Interviewer: The target is a viral endonuclease, with this sequence: MRKEEQKMWDRLKPQMQALGVKYDRVESPATAPDFPDLAYTWGRRHGFIEMKATEIDDKGRLDLRHFTPGQRRWLRNRSPGGATWLLIRVYGPEEMWLVLKGTFAFSVADRPTLLDIEPFTYLTHKGGVTAEWLRQWLLQA

The starting antibody Fv is: VH: QVQLVQSGAEVKKPGESVKVSCKASGYNFTKYRMHWVRQAPGQGLEWMGWIIPLVGETQYNEKFKGRVTITADKSTSTAYMELSSLRSEDTAVYYCARSEFFKLYWGQGTTVTVSS VL: DIQMTQSPSSLSASVGDRVTITCKASQNIGSDLAWYQQKPGKAPKLLISSASKLQSGVPSRFSGSGSGTDFTLTISSLQPEDFATYFCQQYSSPTPTFGQGTKVEIK

This is the structural model for those sequences.
Amino acid sequence: MRKEEQKMWDRLKPQMQALGVKYDRVESPATAPDFPDLAYTWGRRHGFIEMKATEIDDKGRLDLRHFTPGQRRWLRNRSPGGATWLLIRVYGPEEMWLVLKGTFAFSVADRPTLLDIEPFTYLTHKGGVTAEWLRQWLLQA
Amino acid sequence: QVQLVQSGAEVKKPGESVKVSCKASGYNFTKYRMHWVRQAPGQGLEWMGWIIPLVGETQYNEKFKGRVTITADKSTSTAYMELSSLRSEDTAVYYCARSEFFKLYWGQGTTVTVSS
Amino acid sequence: DIQMTQSPSSLSASVGDRVTITCKASQNIGSDLAWYQQKPGKAPKLLISSASKLQSGVPSRFSGSGSGTDFTLTISSLQPEDFATYFCQQYSSPTPTFGQGTKVEIK
Repeated sequence: MRKEEQKMWDRLKPQMQALGVKYDRVESPATAPDFPDLAYTWGRRHGFIEMKATEIDDKGRLDLRHFTPGQRRWLRNRSPGGATWLLIRVYGPEEMWLVLKGTFAFSVADRPTLLDIEPFTYLTHKGGVTAEWLRQWLLQA
Repeated sequence: QVQLVQSGAEVKKPGESVKVSCKASGYNFTKYRMHWVRQAPGQGLEWMGWIIPLVGETQYNEKFKGRVTITADKSTSTAYMELSSLRSEDTAVYYCARSEFFKLYWGQGTTVTVSS
Repeated sequence: DIQMTQSPSSLSASVGDRVTITCKASQNIGSDLAWYQQKPGKAPKLLISSASKLQSGVPSRFSGSGSGTDFTLTISSLQPEDFATYFCQQYSSPTPTFGQGTKVEIK
């Protein structure tokens, strides 16, 4: 999944730059293997994004088994103190992006259908991401 | 068959509160968000807020924040919307609507009339 | 909030006419748009989702188009049951918003 997560970042980076968001991509799992992929600052807001890329299989399920219990705990436990997010790119004929607050990190199954995950989505988007769409959720606390 | 059945019409005076119920059947109540939307006479639709019934998380339209409370009772598959400090401009039909991938499926509506 | 502006606010038309209603978003919403039909005293009914996807049971004379900021609902040949108010709704943000509505009246 790291190749597909890099493709997610390649799509996000220009949009983050257009907004003037300060960010750090955290690629090393050294002493903090559960730390989110992306830390950002925008104005007086700080946030963290765990990125997952997947596709829908022939039974209509996403594969989120790479969203580990440790990553789930990190997002949920820090959600009272600031913005923590799970961002999912569902690639396919029409790509889809799902945004979930870290408070729901354990509400997301390892292999959910879209219907299973939908009530926990803060926001969704079909198509390519835009700076306008990022503005809808990055500043939320 | 999916159904959203709302409580009956209400007549209220300014300053009072109203609590409208929305009983869901024919689907798993906890798997879908429930929205509340109102429509004043001759006017467009105005989104008030939503709830995720499984966990009780809400989001409100800023216009109503502080006056609206949305709740859900999973055991009865019923959502509630309470609007306090009523004014005459709160006279409207109030709808519950469940979402499925951002598509809204509406209840029959509850008329709330606020008059002196 | 994302503002949705419909035009016209009302129109008069005859049975058989082609009717076009537009909806403009204050920012790029991709295809995250729905169209609803509402008859007097009734709840809104979903016609189109994802800007162009016709809902099951909705007549093929209804079509939707557009992406980004500009969207159109078209009724190719207006029928008596189509006299109603039509609303667009964006779902690109966590705070859904609706257009003001377009009332389609008998000429």

Designer: The structures are predictions, and every verdict on binding is computed from them rather than measured.

Interviewer: Numbering each chain sequentially, is the heavy-chain R33K/I52F variant predicted to bind better or worse than the start?

Designer: Better, so it becomes the template. In CDR-H1, R33 hydrogen-bonds to the target backbone at P119 and T121; lysine keeps the T121 bond and rests against P119. In CDR-H2, the larger F52 still meets target P119 but trades F104 for F120. Heavy-chain K31 loses its salt bridge to target D116. With both swaps arriving together, neither can take the credit.

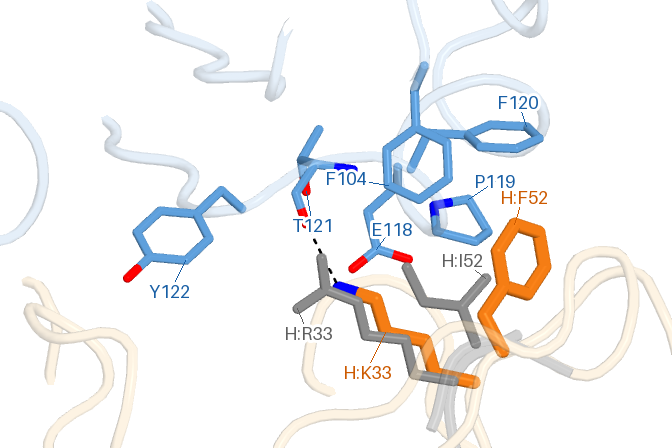
Heavy-chain R33K/I52F near target F104, P119, F120 and T121, with old side chains gray, new ones orange and target residues blue. In every panel, a dashed line is a polar contact in that particular model; only those that persist from model to model count as bonds in the text.

Interviewer: Is predicted binding impaired by light-chain S92D?

Designer: Yes, severely, and the template stays. This CDR-L3 serine only grazes target L123, W133 and Q136. Aspartate hydrogen-bonds to target H125, while light-chain D32 loses its own bond to that histidine. Two nearby carboxylates may be competing for one partner and repelling each other.

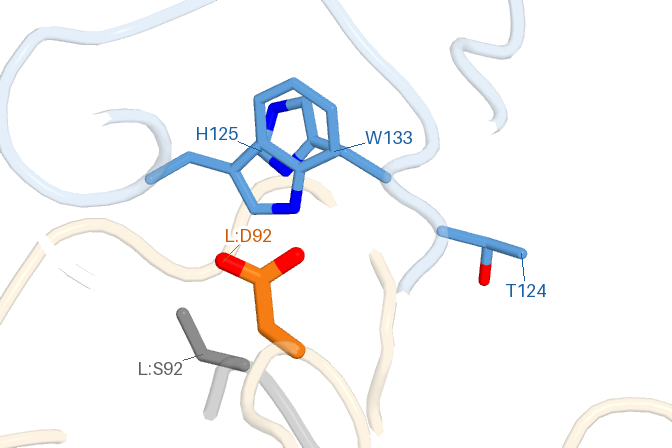
Light-chain S92D with target T124, H125 and W133.

Interviewer: Does light-chain D32T/Q55E weaken or strengthen the modelled grip?

Designer: It strengthens it, and both swaps join the template. In CDR-L1, D32 bonds to target H125, whereas the neutral threonine bonds to the backbone of target K126. Heavy-chain S99 also gains a hydrogen bond to target E118. Position 55, in CDR-L2, has no lasting target contact either way, so threonine is the likelier contributor, though it isn't tested alone.

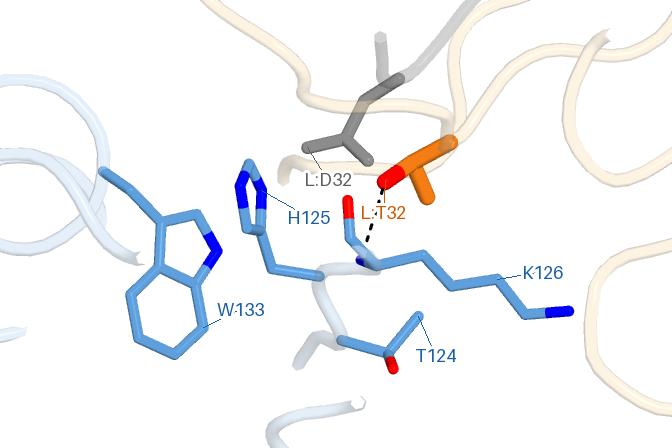
Light-chain D32T with target T124, H125, K126 and W133.

Interviewer: Would heavy-chain F52V with light-chain G30E be expected to bind better or worse than the template?

Designer: Worse, so both are dropped. Valine touches target F104 and F120 but gives up the P119 contact that phenylalanine makes. In CDR-L1, glutamate merely brushes target H125 through G128, adding a charge with no firm partner. The bond from heavy-chain S99 to target E118 also disappears. Either swap could be responsible.

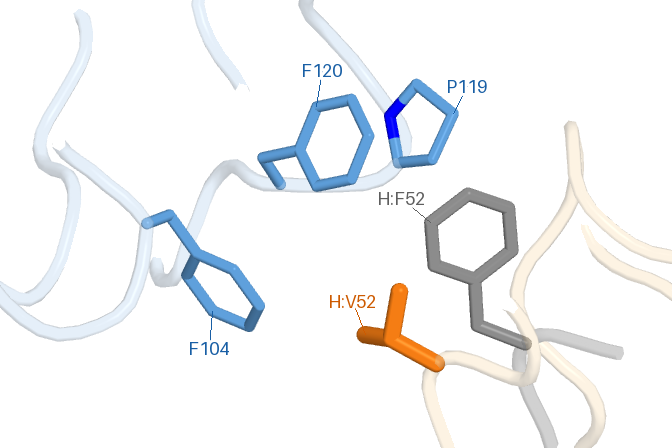
Heavy-chain F52V with target F104, P119 and F120.

Interviewer: Does heavy-chain F102S with light-chain P94I impair binding in the model?

Designer: Yes, and the template is unchanged. F102 in CDR-H3 lies against target E118 and T124, while the small serine hardly reaches E118. P94 in CDR-L3 contacts target Y122 and L123, and isoleucine keeps only Y122. Both swaps give up packing, and losing proline may also loosen its loop.

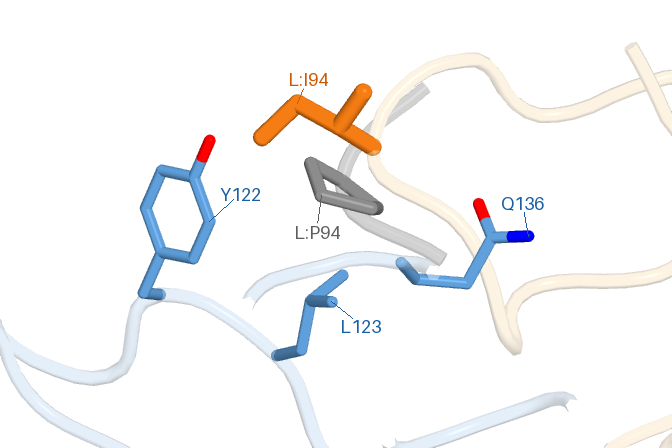
Light-chain P94I with target Y122, L123 and Q136.

Interviewer: Does heavy-chain F52I, restoring the original residue, weaken or strengthen the predicted hold?

Designer: It strengthens it, giving a new template. Isoleucine sits against target F104 and P119 instead of P119 and F120, and heavy-chain K31 regains its salt bridge to target D116. Of the three residues tried here, only isoleucine touches both F104 and P119, which may explain the preference. It also hints that R33K drove the first gain, although the light chain has changed since.

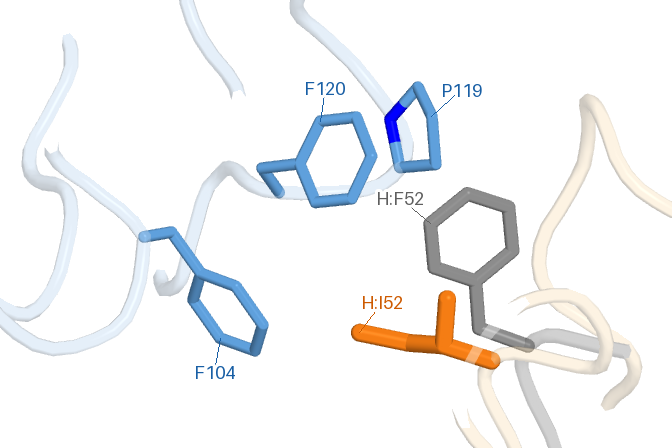
Heavy-chain F52I with target F104, P119 and F120.

Interviewer: Is light-chain N28H predicted to do better or worse than the template?

Designer: Neither; it's about the same, and asparagine stays. Both side chains lean on target T130 from CDR-L1, so the ring seems to offer nothing extra. Elsewhere, light-chain T32 picks up target T124 and heavy-chain F101 loses target M96.

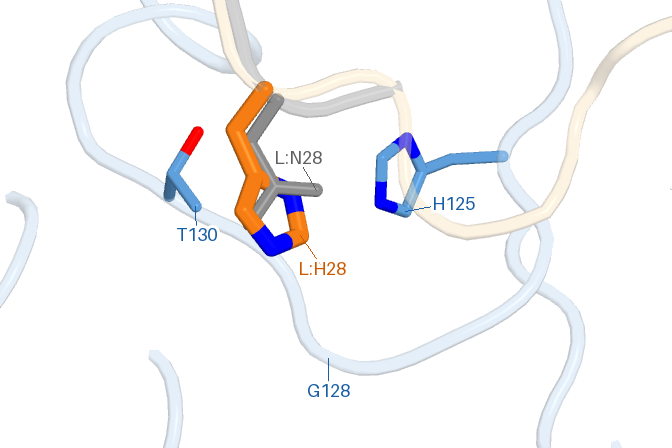
Light-chain N28H with target H125, G128 and T130.

Interviewer: Is computed binding impaired by light-chain S92D on the present template?

Designer: Not at all; it's enhanced, and the swap is carried forward. Here serine bonds to target H125 and, through its backbone, to W133. Aspartate keeps a bond to H125 and presses against W133, while light-chain K53 gains a salt bridge to target E94. Light-chain position 32 is now threonine, so the aspartate presumably has no rival for the histidine. A swap's value can reverse when its neighbours change.

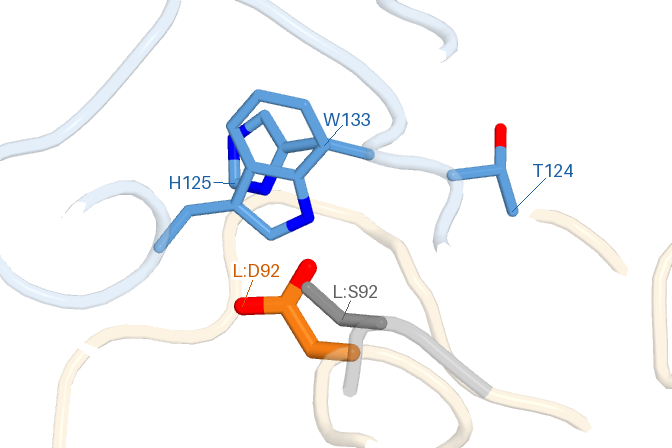
Light-chain S92D on the updated template, with target T124, H125 and W133.

Interviewer: Does heavy-chain F101W with light-chain S31D weaken or strengthen the expected grip?

Designer: It weakens it greatly, and neither is kept. In CDR-H3, tryptophan retains phenylalanine's contacts with target L114 and E118 and adds L98, T121 and T124. In CDR-L1, however, S31 packs against target K126 and shares a backbone hydrogen bond with it. Aspartate loses both and sits near the like charge of target E94, and light-chain T32 lets go of K126 too. Repulsion is a plausible cause, but the bulkier ring could also contribute.

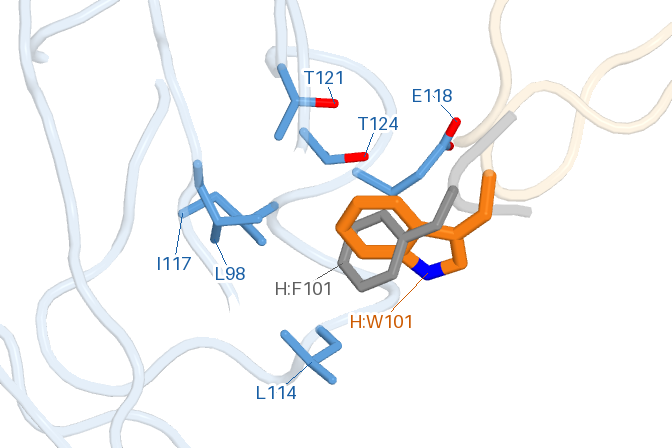
Heavy-chain F101W with target L98, L114, E118, T121 and T124.

Interviewer: Would light-chain K53H bind better or worse in the predictions?

Designer: Neither; it's roughly level, so lysine remains. This CDR-L2 lysine forms the salt bridge to target E94, while histidine makes no persistent contact. The bridge apparently adds little, as is common for charge pairs exposed to water.

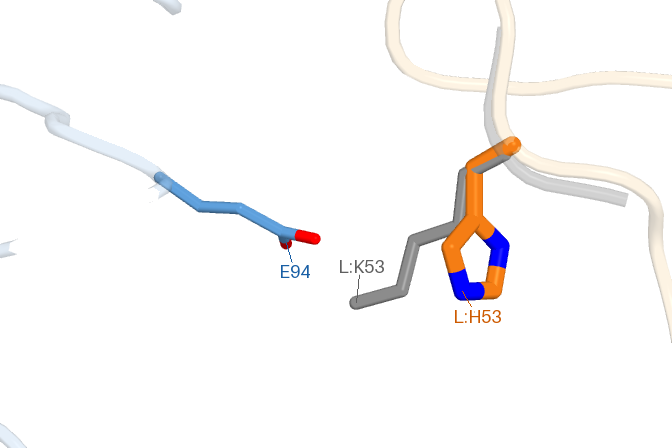
Light-chain K53H with target E94.

Interviewer: Is modelled binding impaired by heavy-chain E57F with light-chain Q27N?

Designer: Yes, impaired, so the template stands. E57 in CDR-H2 forms a salt bridge with target K101 and packs against F104. Phenylalanine touches both but cannot pair with the charge. In CDR-L1, Q27 rests on target E132, which the shorter asparagine scarcely reaches. Either loss could matter.

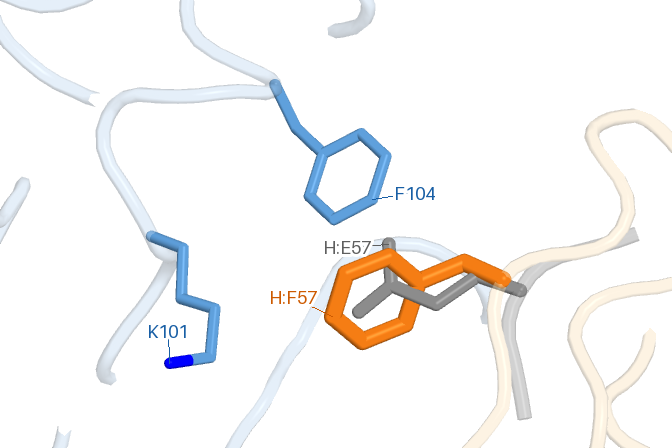
Heavy-chain E57F with target K101 and F104.

Interviewer: Does light-chain G30Q/S50A weaken or strengthen the predicted grip?

Designer: It weakens it sharply, and both are discarded. Glycine is barely in contact, whereas glutamine packs against target H125 and T130 and bonds to the G128 backbone. But alanine in CDR-L2 lacks the hydroxyl that S50 uses to bond to target K126, and light-chain S31 stops packing on that lysine. The cost may lie there, or CDR-L1 may need glycine's flexibility, since both variants replacing it fare worse.

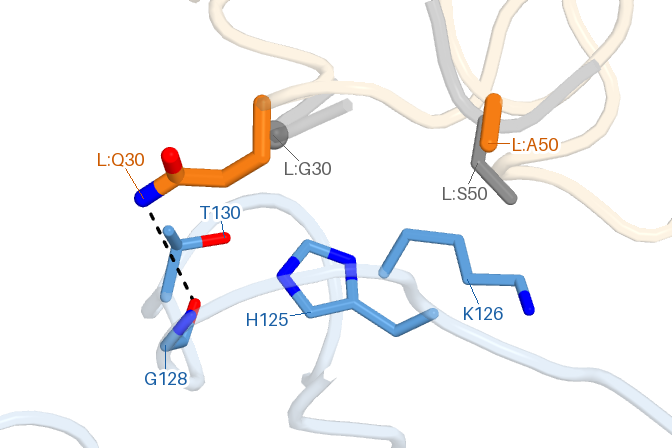
Light-chain G30Q/S50A with target H125, K126, G128 and T130.

Interviewer: Is light-chain T32N expected to bind better or worse than the template?

Designer: Worse, so threonine stays. Asparagine keeps the bond to the target K126 backbone and adds one to H125. Yet it loses threonine's packing against K126, and neighbouring light-chain S31 loses both its packing and its backbone bond there. Heavy-chain S99 also releases target E118. Threonine's compact, branched shape seems to seat the loop in a way an extra hydrogen bond can't replace.

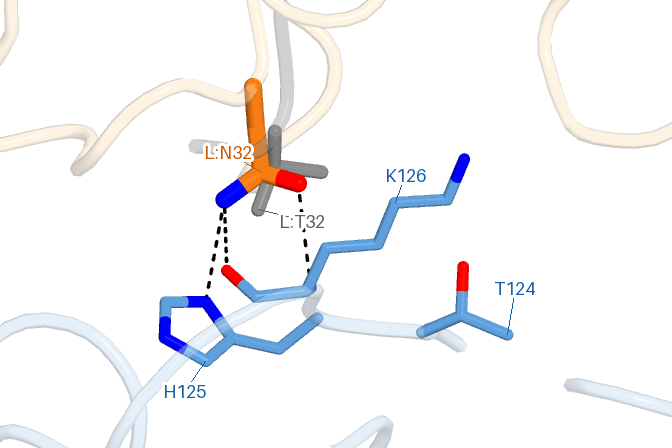
Light-chain T32N with target T124, H125 and K126.

Interviewer: Does heavy-chain F101A with light-chain Y91I impair predicted binding?

Designer: Yes, and neither is adopted. Alanine keeps the backbone bond to target E118 but loses the ring's packing against L114 and E118. In CDR-L3, Y91 lies against target T124, which isoleucine only skims. Removing two aromatic rings probably leaves the interface less well filled, though their shares can't be separated.

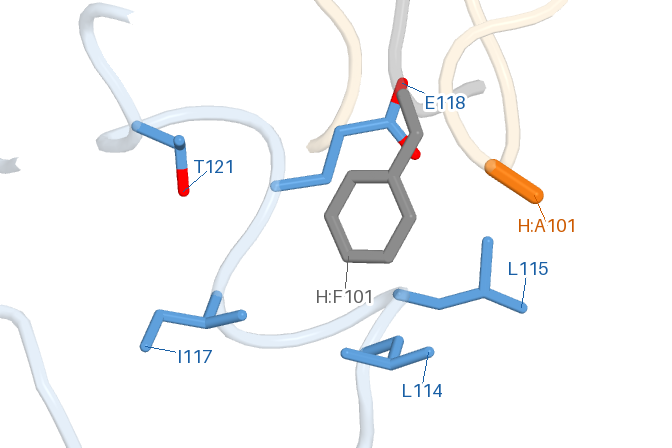
Heavy-chain F101A with target L114, L115, E118 and T121.

Interviewer: Does light-chain T32D/K53N weaken or strengthen the computed hold?

Designer: It weakens it greatly, so the template stays. Aspartate still bonds to the target K126 backbone but packs on H125 instead of K126, and light-chain S31 loses its backbone bond to K126. N53 gives up the salt bridge to target E94. Since K53H loses that bridge without apparent harm, suspicion falls on D32, which recreates the acidic pairing with light-chain D92.

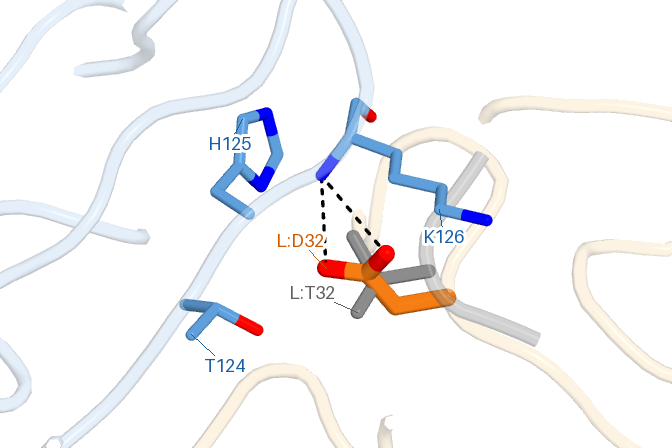
Light-chain T32D with target T124, H125 and K126.

Interviewer: Which design comes out best overall?

Designer: The one carrying heavy-chain R33K and light-chain D32T/Q55E/S92D. It is predicted to bind far better than the start, with a confidently modelled interface. Its sequence is: VH: QVQLVQSGAEVKKPGESVKVSCKASGYNFTKYKMHWVRQAPGQGLEWMGWIIPLVGETQYNEKFKGRVTITADKSTSTAYMELSSLRSEDTAVYYCARSEFFKLYWGQGTTVTVSS VL: DIQMTQSPSSLSASVGDRVTITCKASQNIGSTLAWYQQKPGKAPKLLISSASKLESGVPSRFSGSGSGTDFTLTISSLQPEDFATYFCQQYDSPTPTFGQGTKVEIK

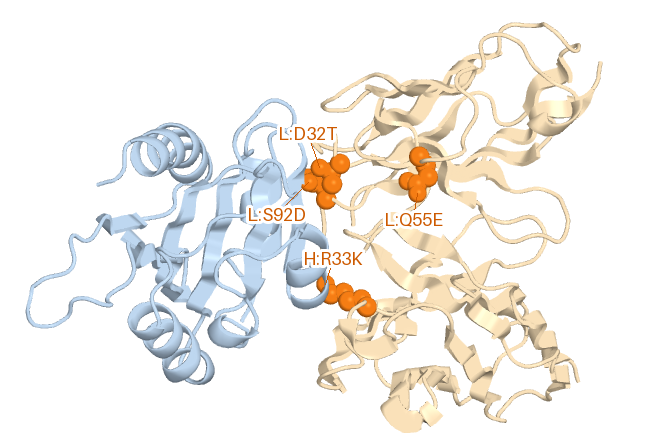
The whole final complex, with the target pale blue, the binder pale orange and side chains that differ from the start as orange spheres.

Interviewer: What does this target want from a binder?

Designer: On the heavy chain, the predictions favor isoleucine at 52 against target F104 and P119. Less certainly, because these change only in pairs, they favor lysine at 33 for the target T121 backbone, glutamate at 57 for K101, and phenylalanines at 101 and 102 covering L114, E118, T121 and T124.

On the light chain, they favor small hydroxyl-bearing residues around target K126, most clearly T32 and probably S31 and S50, with D92 engaging target H125 and W133. Light-chain G30, Q27, Y91 and P94 look worth keeping, while positions 28 and 53 tolerate histidine.

They argue against aspartates at both light-chain 32 and 92, an acid close to target E94, and shrinking the aromatic side chains. Added contacts are a poor guide here: the variants that make them while loosening the hold on target K126 are predicted to bind worse.